# Mutational analysis of a minibinder against a TipAS domain protein

The target is a TipAS antibiotic-recognition domain-containing protein from Gemmatimonadota.

Target sequence: MSRQRTRGPAAPATPSAFDQARDELFQHVISCGVIGSEPEHQQEWFDETMKYFAERYHELGSRQLAELRVLGERFAAPTKRPEPATA

Starting binder sequence: QSLYERLHDIAINGIPISVPELDRILRSVQAMPPSEDRDLLDGMTRALRRMSERREAEAAASGNQ

The predicted pose of the binder on its target:
């Protein structure tokens, strides 16, 4: 009886708060035209945006918010030019 | 060419890509071992997929109306 109720037979992987925040952040990165903008503008944009996400996803600690910012910055950064793909 | 470079190029240059092709890419990303790079690629692919769905829905709405 009690073991039967511990979890459903096919519990799908529910998106975590981190996954939900990442998906929303990346949509904002595209829609706000941050990709390829000036580095100072990106920094200010991410500062403001991460403040909004910290309030919205209060479950996330400072370390997780820093990880989100790193992922967003990697997405917005022009990485093709410094890569060896030019050779 | 890495998958990251491909997805990044699509996002920056606005290269058209279909939802079924993004689904193929997503399956490839989900087969990767857990890593920070996998998380990045998963987010990029999902965001581009959502953009493509939105674009197709807007085009259908405009063409019908």
């Amino acid at each position: 009886m009690s073991r039967q109720r511990t979890r459903g037979p096919a519990a799908p992987a529910t998106p975590s708060a981190f996954d939900q925040a990442r998906d929303e952040l990346f949509q904002h990165v595209i829609s706000c035209g941050v990709i390829g903008s000036e580095p100072e503008h990106q920094q200010e944009w991410f500062d403001e945006t991460m403040k909004y996400f910290a309030e919205r996803y209060h479950e996330l600690g400072s370390r997780q918010l820093a990880e989100l910012r790193v992922l967003g910055e990697r997405f917005a950064a022009p990485t093709k030019r410094p890569e060896p793909a030019t050779a | 060419q890495s998958l990251y470079e491909r997805l990044h190029d699509i996002a920056i240059n606005g290269i058209p890509i279909s939802v079924p092709e993004l689904d193929r890419i997503l399956r490839s990303v989900q087969a990767m071992p857990p890593s920070e790079d996998r998380d990045l690629l998963d987010g990029m692919t999902r965001a581009l997929r959502r953009m493509s769905e939105r674009r197709e829905a807007e085009a259908a709405a405009s063409g019908n109306q």

All structures and effects described here are computed predictions of the binding interface, not measurements.

## 1. D37N

D37N, in binder helix 3, is predicted to leave binding essentially unchanged. The salt bridge from Asp37 to target Arg74 becomes a hydrogen bond from the neutral Asn37, which suggests that a charge is dispensable here. The starting design remains the parent sequence, on which the next variant is built.

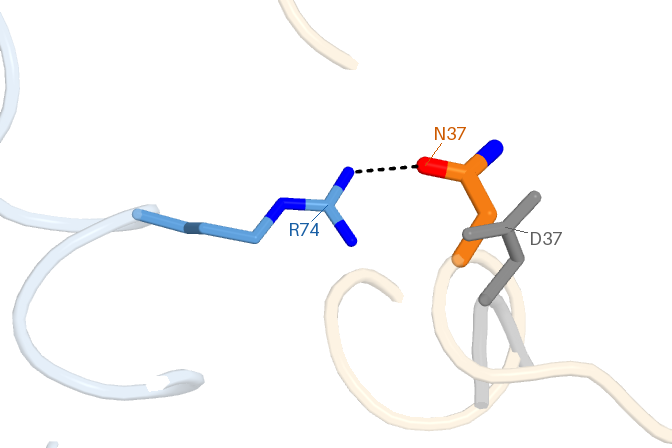
D37N beside target Arg74, with the old side chain in gray, the new one in orange and the target in blue. The close-ups each come from a single predicted structure, whose polar contacts are dashed; the text goes by what most predictions agree on, which may be fewer bonds.

## 2. I12K

I12K, in helix 1, is expected to enhance affinity. Lys12 rests against target Ile35 as the isoleucine does, and binder Ala11 gains contact with target Ile30. The hydrocarbon stem of lysine plausibly preserves the packing while its charged tip favors solvent. The mutation enters the parent sequence.

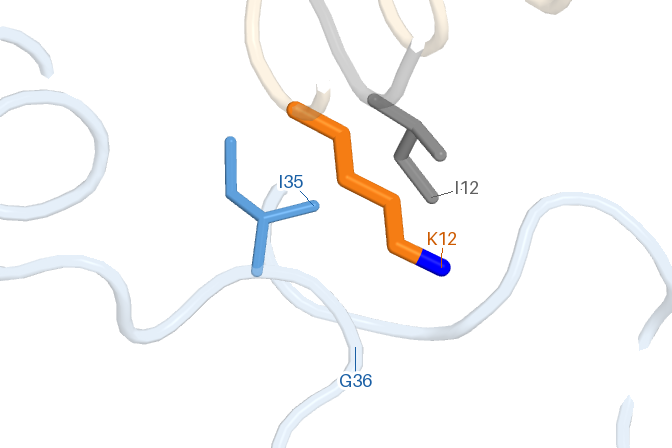
I12K with target Ile35 and Gly36.

## 3. D42E+M51R

The helix 3 pair D42E+M51R is predicted to boost binding. Both positions actually lose contact: Glu42 gives up the salt bridge to target Arg22, and Arg51 only grazes target Ile30, whereas Met51 lies against target Gln27, Ile30 and Ser31.

Elsewhere, binder Glu36 meets target Leu71 and binder Arg50 hydrogen-bonds to target Gln27, while binder Ala11 leaves Ile30 and binder Asp39 loses its backbone hydrogen bond to Arg22. These mixed changes do not readily explain the gain. Both mutations carry forward.

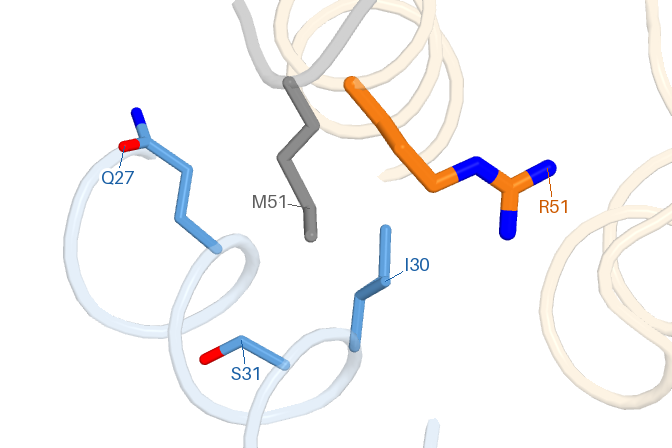
M51R with target Gln27, Ile30 and Ser31.

## 4. D37P+L48Y

D37P+L48Y, also in helix 3, is expected to reduce affinity sharply. Pro37 loses the salt bridge to target Arg74. Tyr48 keeps the leucine's contact with target Ile30 and reaches target Phe75, but binder Ala11, Lys12 and Glu36 lose their packing against target Phe75, Ile35 and Leu71, respectively. The larger ring may displace helix 1, or proline may disturb the start of helix 3. Neither mutation is kept.

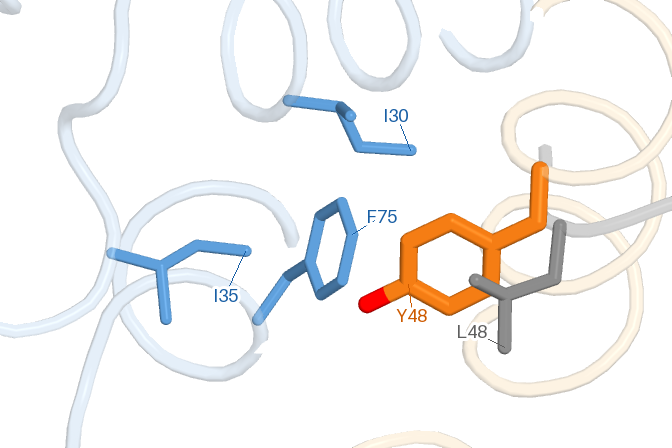
L48Y with target Ile30, Ile35 and Phe75.

## 5. E5R+A11V

In helix 1, E5R+A11V is predicted to diminish binding. Position 5 has no lasting target contact as either residue. Val11 adds target Ile30 to the alanine's contact with target Phe75, but binder Leu48 loses Ile30, and binder Ala47 and Arg50 lose interactions with target Gln27. The branched valine may crowd helix 3 off a patch that the two helices share. The parent sequence stands.

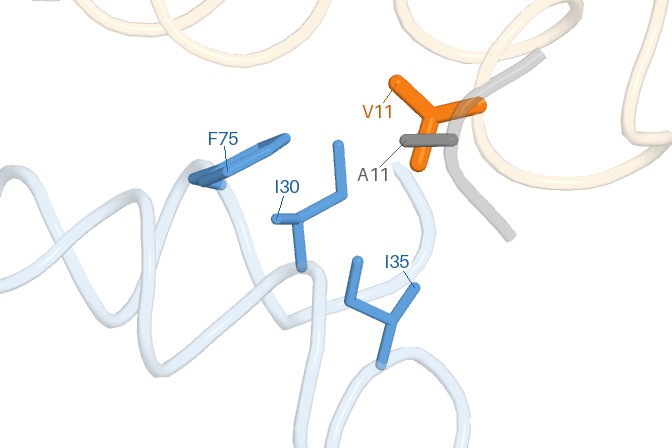
A11V with target Ile30, Ile35 and Phe75.

## 6. S2Y+E5D+G43L+R50L

S2Y+E5D+G43L+R50L is expected to reduce affinity greatly. In helix 3, Gly43 only skims target Arg22, Asp23 and Phe26, whereas Leu43 presses against Arg22 and Phe26. Leu50 still touches target Gln27 but cannot replace the arginine's hydrogen bond. Near the binder's N-terminus, Tyr2 makes no stable contact and Asp5 gains a salt bridge to target Arg81.

Binder His8 loses its hydrogen bond to the backbone of target Phe75, and binder Glu36 and Asp39 leave target Leu71. Bulk at position 43 may shift the binder, although no mutation is isolated here. The variant is discarded.

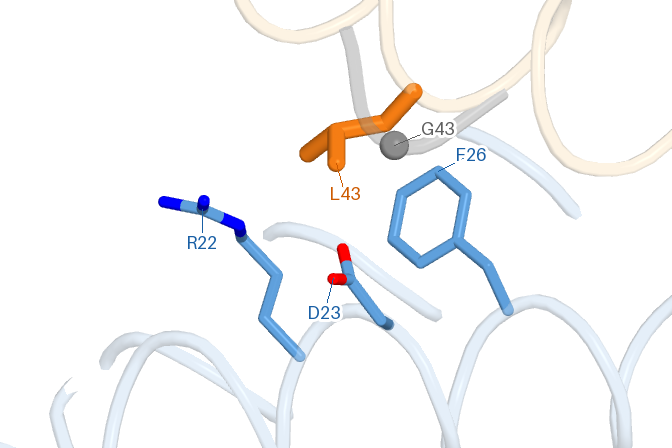
G43L with target Arg22, Asp23 and Phe26.

## 7. S62A

S62A, near the end of helix 3, has no appreciable effect on predicted affinity. Neither serine nor alanine makes a persistent target contact, consistent with a position outside the interface. The parent sequence keeps Ser62.

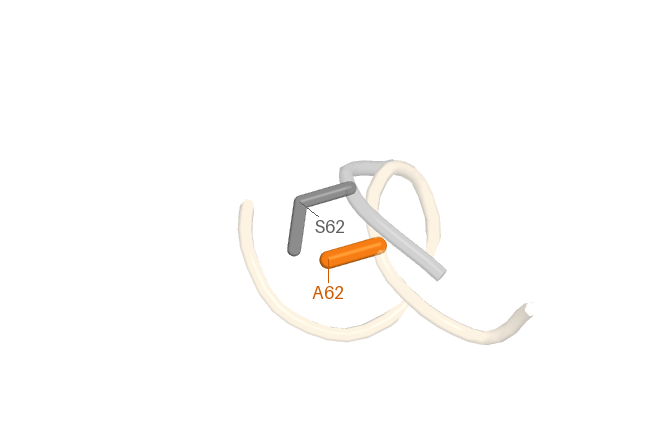
S62A, with no target residue near enough to be drawn.

## 8. R6Y+S28R+E36Y+D39T

R6Y+S28R+E36Y+D39T is predicted to boost binding. Position 6 in helix 1 and position 28 in helix 2 have no stable target contact before or after. In helix 3, Tyr36 gives up the glutamate's salt bridge to target Arg74 and covers target Val70 as well as Leu71. Thr39 stays against Leu71 and exchanges a salt bridge with target Arg22 for a backbone hydrogen bond.

Binder Asp37 also loses its salt bridge to Arg74, while binder Tyr4, Glu5 and Ala11 gain packing against target Arg74, Thr79 and Ile30, respectively. Uncharged side chains may suit the nonpolar Val70 and Leu71 surface better than carboxylates do, but no single mutation can be credited. All four join the parent sequence.

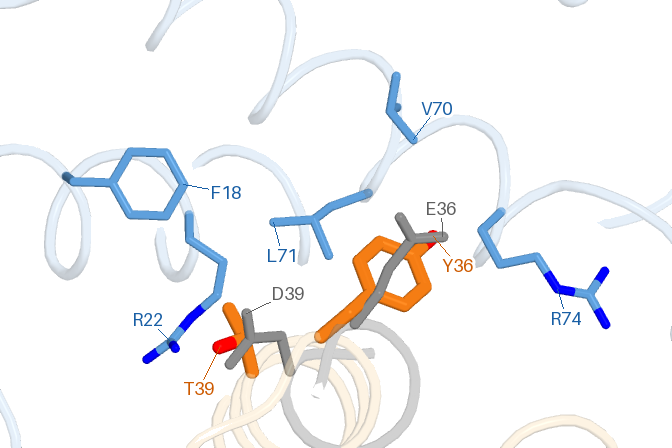
E36Y and D39T with target Phe18, Arg22, Val70, Leu71 and Arg74.

## 9. Y36M+L40R+M44L+L48E

Y36M+L40R+M44L+L48E, along one face of helix 3, is predicted to diminish binding severely. The variant has no reliable placement on the target, so its contacts are unknown. In the parent sequence, these four side chains cover the target's hydrophobic Phe26, Ile30, Val70, Leu71 and Phe75. The cost of burying charges at positions 40 and 48 is a likely contributor. None of the mutations is retained.

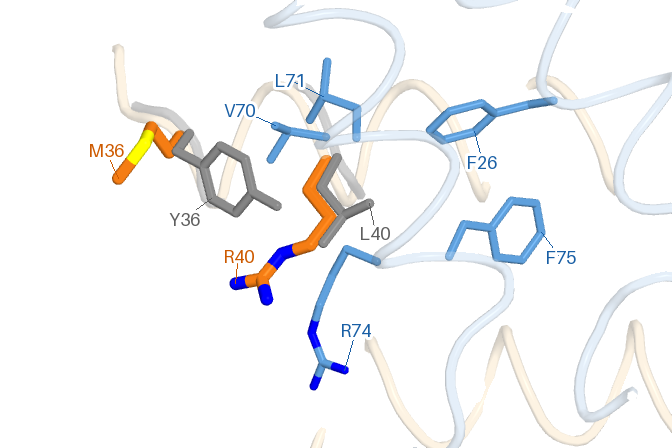
L40R and Y36M overlaid on the parent's pose, with target Phe26, Val70, Leu71, Arg74 and Phe75.

## 10. E42D+L48G

E42D+L48G, in helix 3, is expected to reduce affinity substantially, and no dependable complex is modelled. In the parent sequence, Glu42 lies against target Arg22 and Leu48 against target Ile30. Earlier designs accommodate Asp42, so the likelier cause is Gly48, which removes a hydrophobic side chain and tends to destabilize helices. The parent sequence is unchanged.

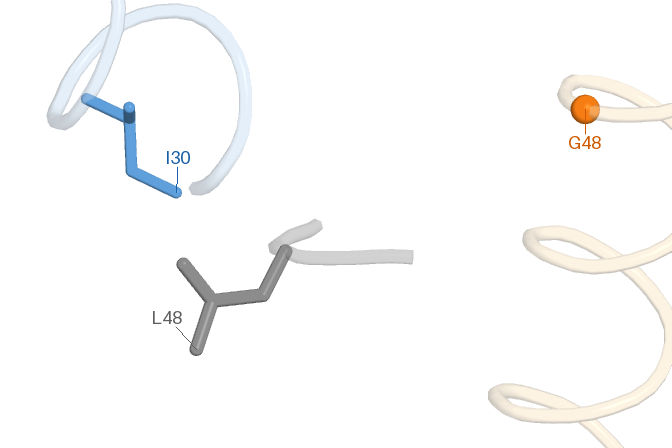
L48G superimposed on the parent's pose, with target Ile30.

## 11. A47V

On its own, A47V in helix 3 is predicted to diminish binding. Ala47 touches target Phe26 and Gln27, and Val47 additionally reaches target Ile30 and Phe75. However, binder Ala11 and Leu48 lose Ile30, and binder Arg50 loses Gln27. As in the variant containing A11V, valine appears to gain contacts at its neighbors' expense. Ala47 stays.

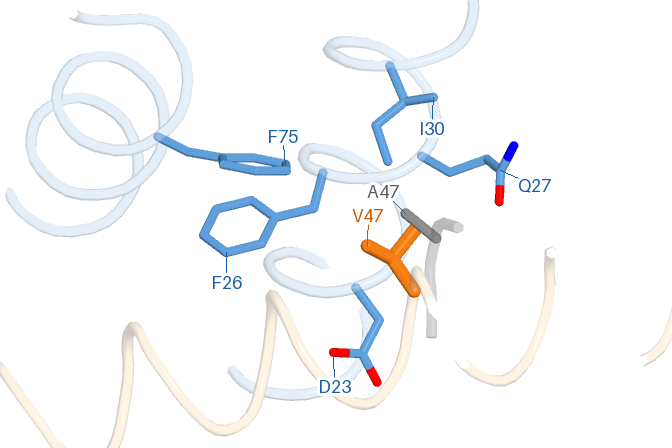
A47V with target Asp23, Phe26, Gln27, Ile30 and Phe75.

## 12. Y4F+K12F+Y36E+R51M

Spanning helices 1 and 3, Y4F+K12F+Y36E+R51M is expected to reduce affinity. Phe4 lacks the tyrosine hydroxyl and loses both the hydrogen bond to the backbone of target Arg74 and the packing against target Thr79. Glu36 loses target Val70 and only brushes target Leu71 and Arg74, while binder Thr39 loses its interactions with target Arg22 and Leu71.

These losses seem to outweigh the gains. Phe12 keeps contact with target Ile35 and binder His8 joins it there, Met51 packs against target Ile30, and binder Asp37 regains its salt bridge to Arg74. The variant is not carried forward.

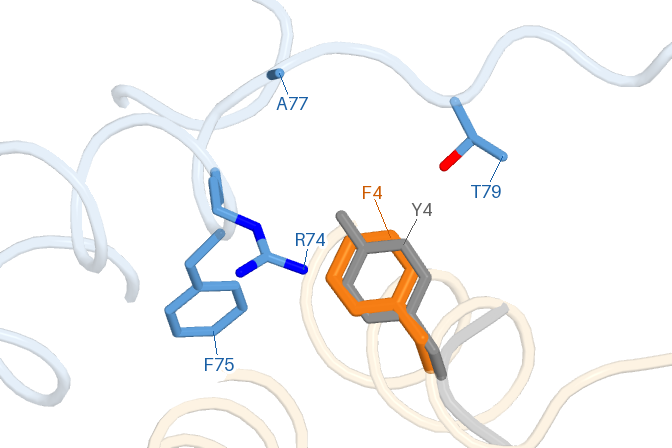
Y4F with target Arg74, Phe75, Ala77 and Thr79.

## 13. Y4W+A11F+T39V+E42K

Y4W+A11F+T39V+E42K is predicted to diminish binding greatly. Its binding mode is uncertain, so explanations rest on the parent sequence's contacts. In helix 1, Trp4 lacks the hydroxyl that can bond to the backbone of target Arg74, and Phe11 puts a ring where a methyl group meets target Ile30 and Phe75. In helix 3, Val39 removes a hydroxyl near target Arg22 and Leu71, and Lys42 brings a like charge toward Arg22. Any of these may contribute, and all are dropped.

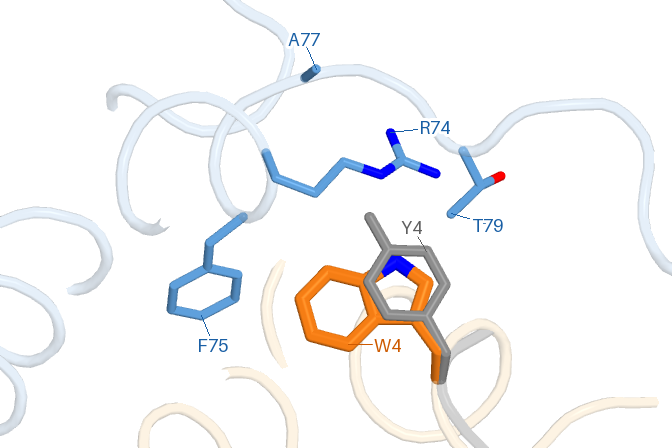
Y4W overlaid on the parent's pose, with target Arg74, Phe75, Ala77 and Thr79.

## 14. G43M+A47T

G43M+A47T, on successive turns of helix 3, is expected to reduce affinity sharply, with no well-defined bound structure. Gly43 and Ala47 both face target Phe26, and their small size probably lets the helix approach closely. Enlarging them may prevent this, in line with the variants containing G43L and A47V. The parent sequence is retained.

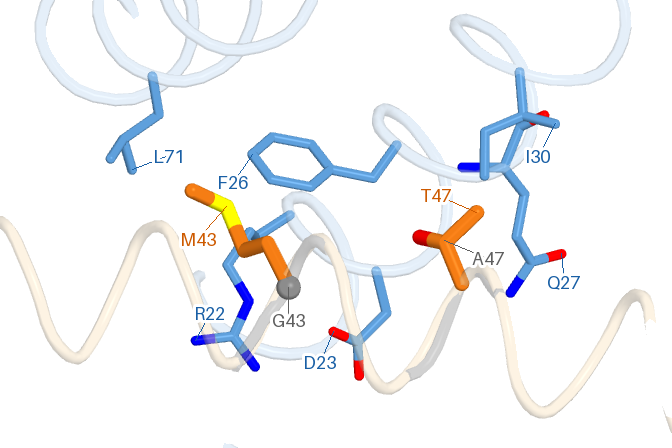
G43M and A47T placed on the parent's pose, with target Arg22, Asp23, Phe26, Gln27, Ile30 and Leu71.

## 15. A11M+L48P

A11M+L48P is predicted to diminish binding severely, and the binder cannot be positioned with confidence. In the parent sequence, Ala11 and Leu48 converge on target Ile30 from helices 1 and 3. Methionine may overfill this space, while proline is likely to distort helix 3. Neither mutation is adopted.

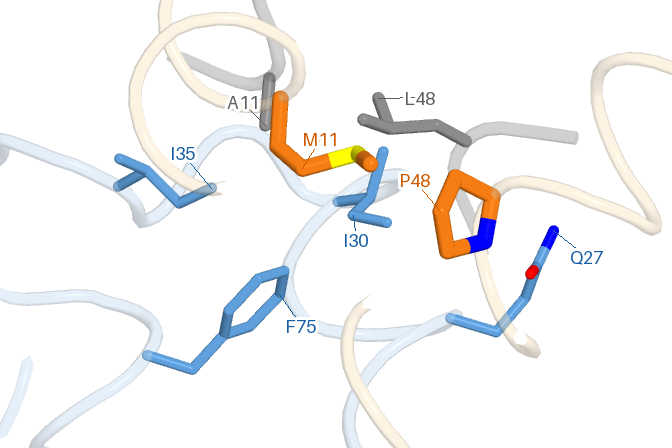
A11M and L48P with target Gln27, Ile30, Ile35 and Phe75.

## 16. H8Y+R46D+A47Y+L48E

H8Y+R46D+A47Y+L48E is expected to reduce affinity greatly and yields no trustworthy contacts. In helix 1, Tyr8 replaces a histidine that hydrogen-bonds to the backbone of target Phe75 and Ala77. In helix 3, Tyr47 adds bulk opposite target Phe26 and Gln27, and Glu48 sets a charge against target Ile30. Asp46 could relieve repulsion between binder Arg46 and target Arg22, but any such benefit is hidden in this combination. The parent sequence stands.

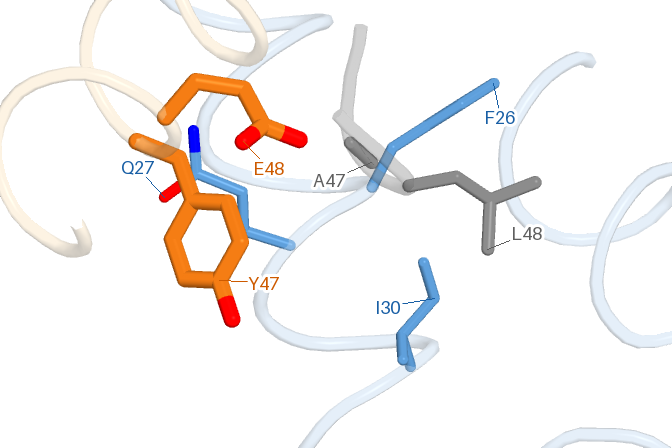
A47Y and L48E superimposed on the parent's pose, with target Phe26, Gln27 and Ile30.

## Final design and target preferences

The best design carries R6Y+I12K+S28R+E36Y+D39T+D42E+M51R, from variants 2, 3 and 8. Together these mutations are expected to enhance affinity greatly over the starting design, and the interface is modelled with confidence.

Final binder sequence: QSLYEYLHDIAKNGIPISVPELDRILRRVQAMPPSYDRTLLEGMTRALRRRSERREAEAAASGNQ

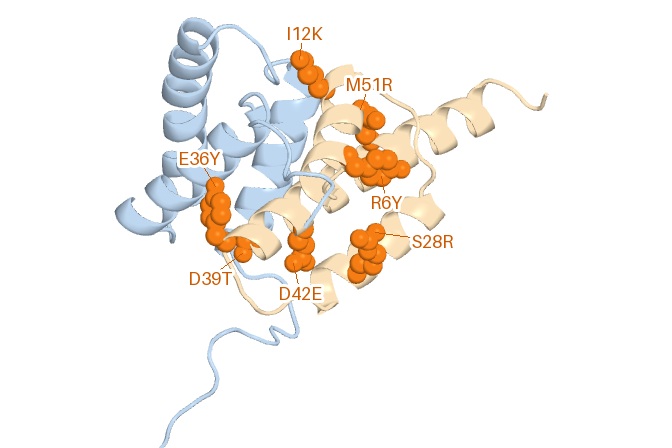
The final complex, with the target in pale blue, the binder in pale orange and side chains that differ from the start as orange spheres.

The predictions favor a hydrophobic face, formed by binder Leu40, Met44 and Leu48, over target Phe26, Ile30, Leu71 and Phe75. Beside it, binder Tyr4 and His8 supply polar rings that hydrogen-bond to the target backbone at Arg74, Phe75 and Ala77. At the edges, lysine is preferred to isoleucine at binder position 12, and the uncharged Tyr36 and Thr39 appear well suited to the surface around target Leu71. Small residues are favored at binder positions 11, 43 and 47. Of these preferences, only those at 12 and 47 rest on single mutations.

The predictions argue against enlarging the three small residues, placing charges at binder positions 40 or 48, or replacing Leu48 with glycine, proline or tyrosine. Salt bridges to target Arg22 and Arg74 appear expendable, so the favored binder is one that preserves close hydrophobic packing and the hydrogen bonds to the target backbone.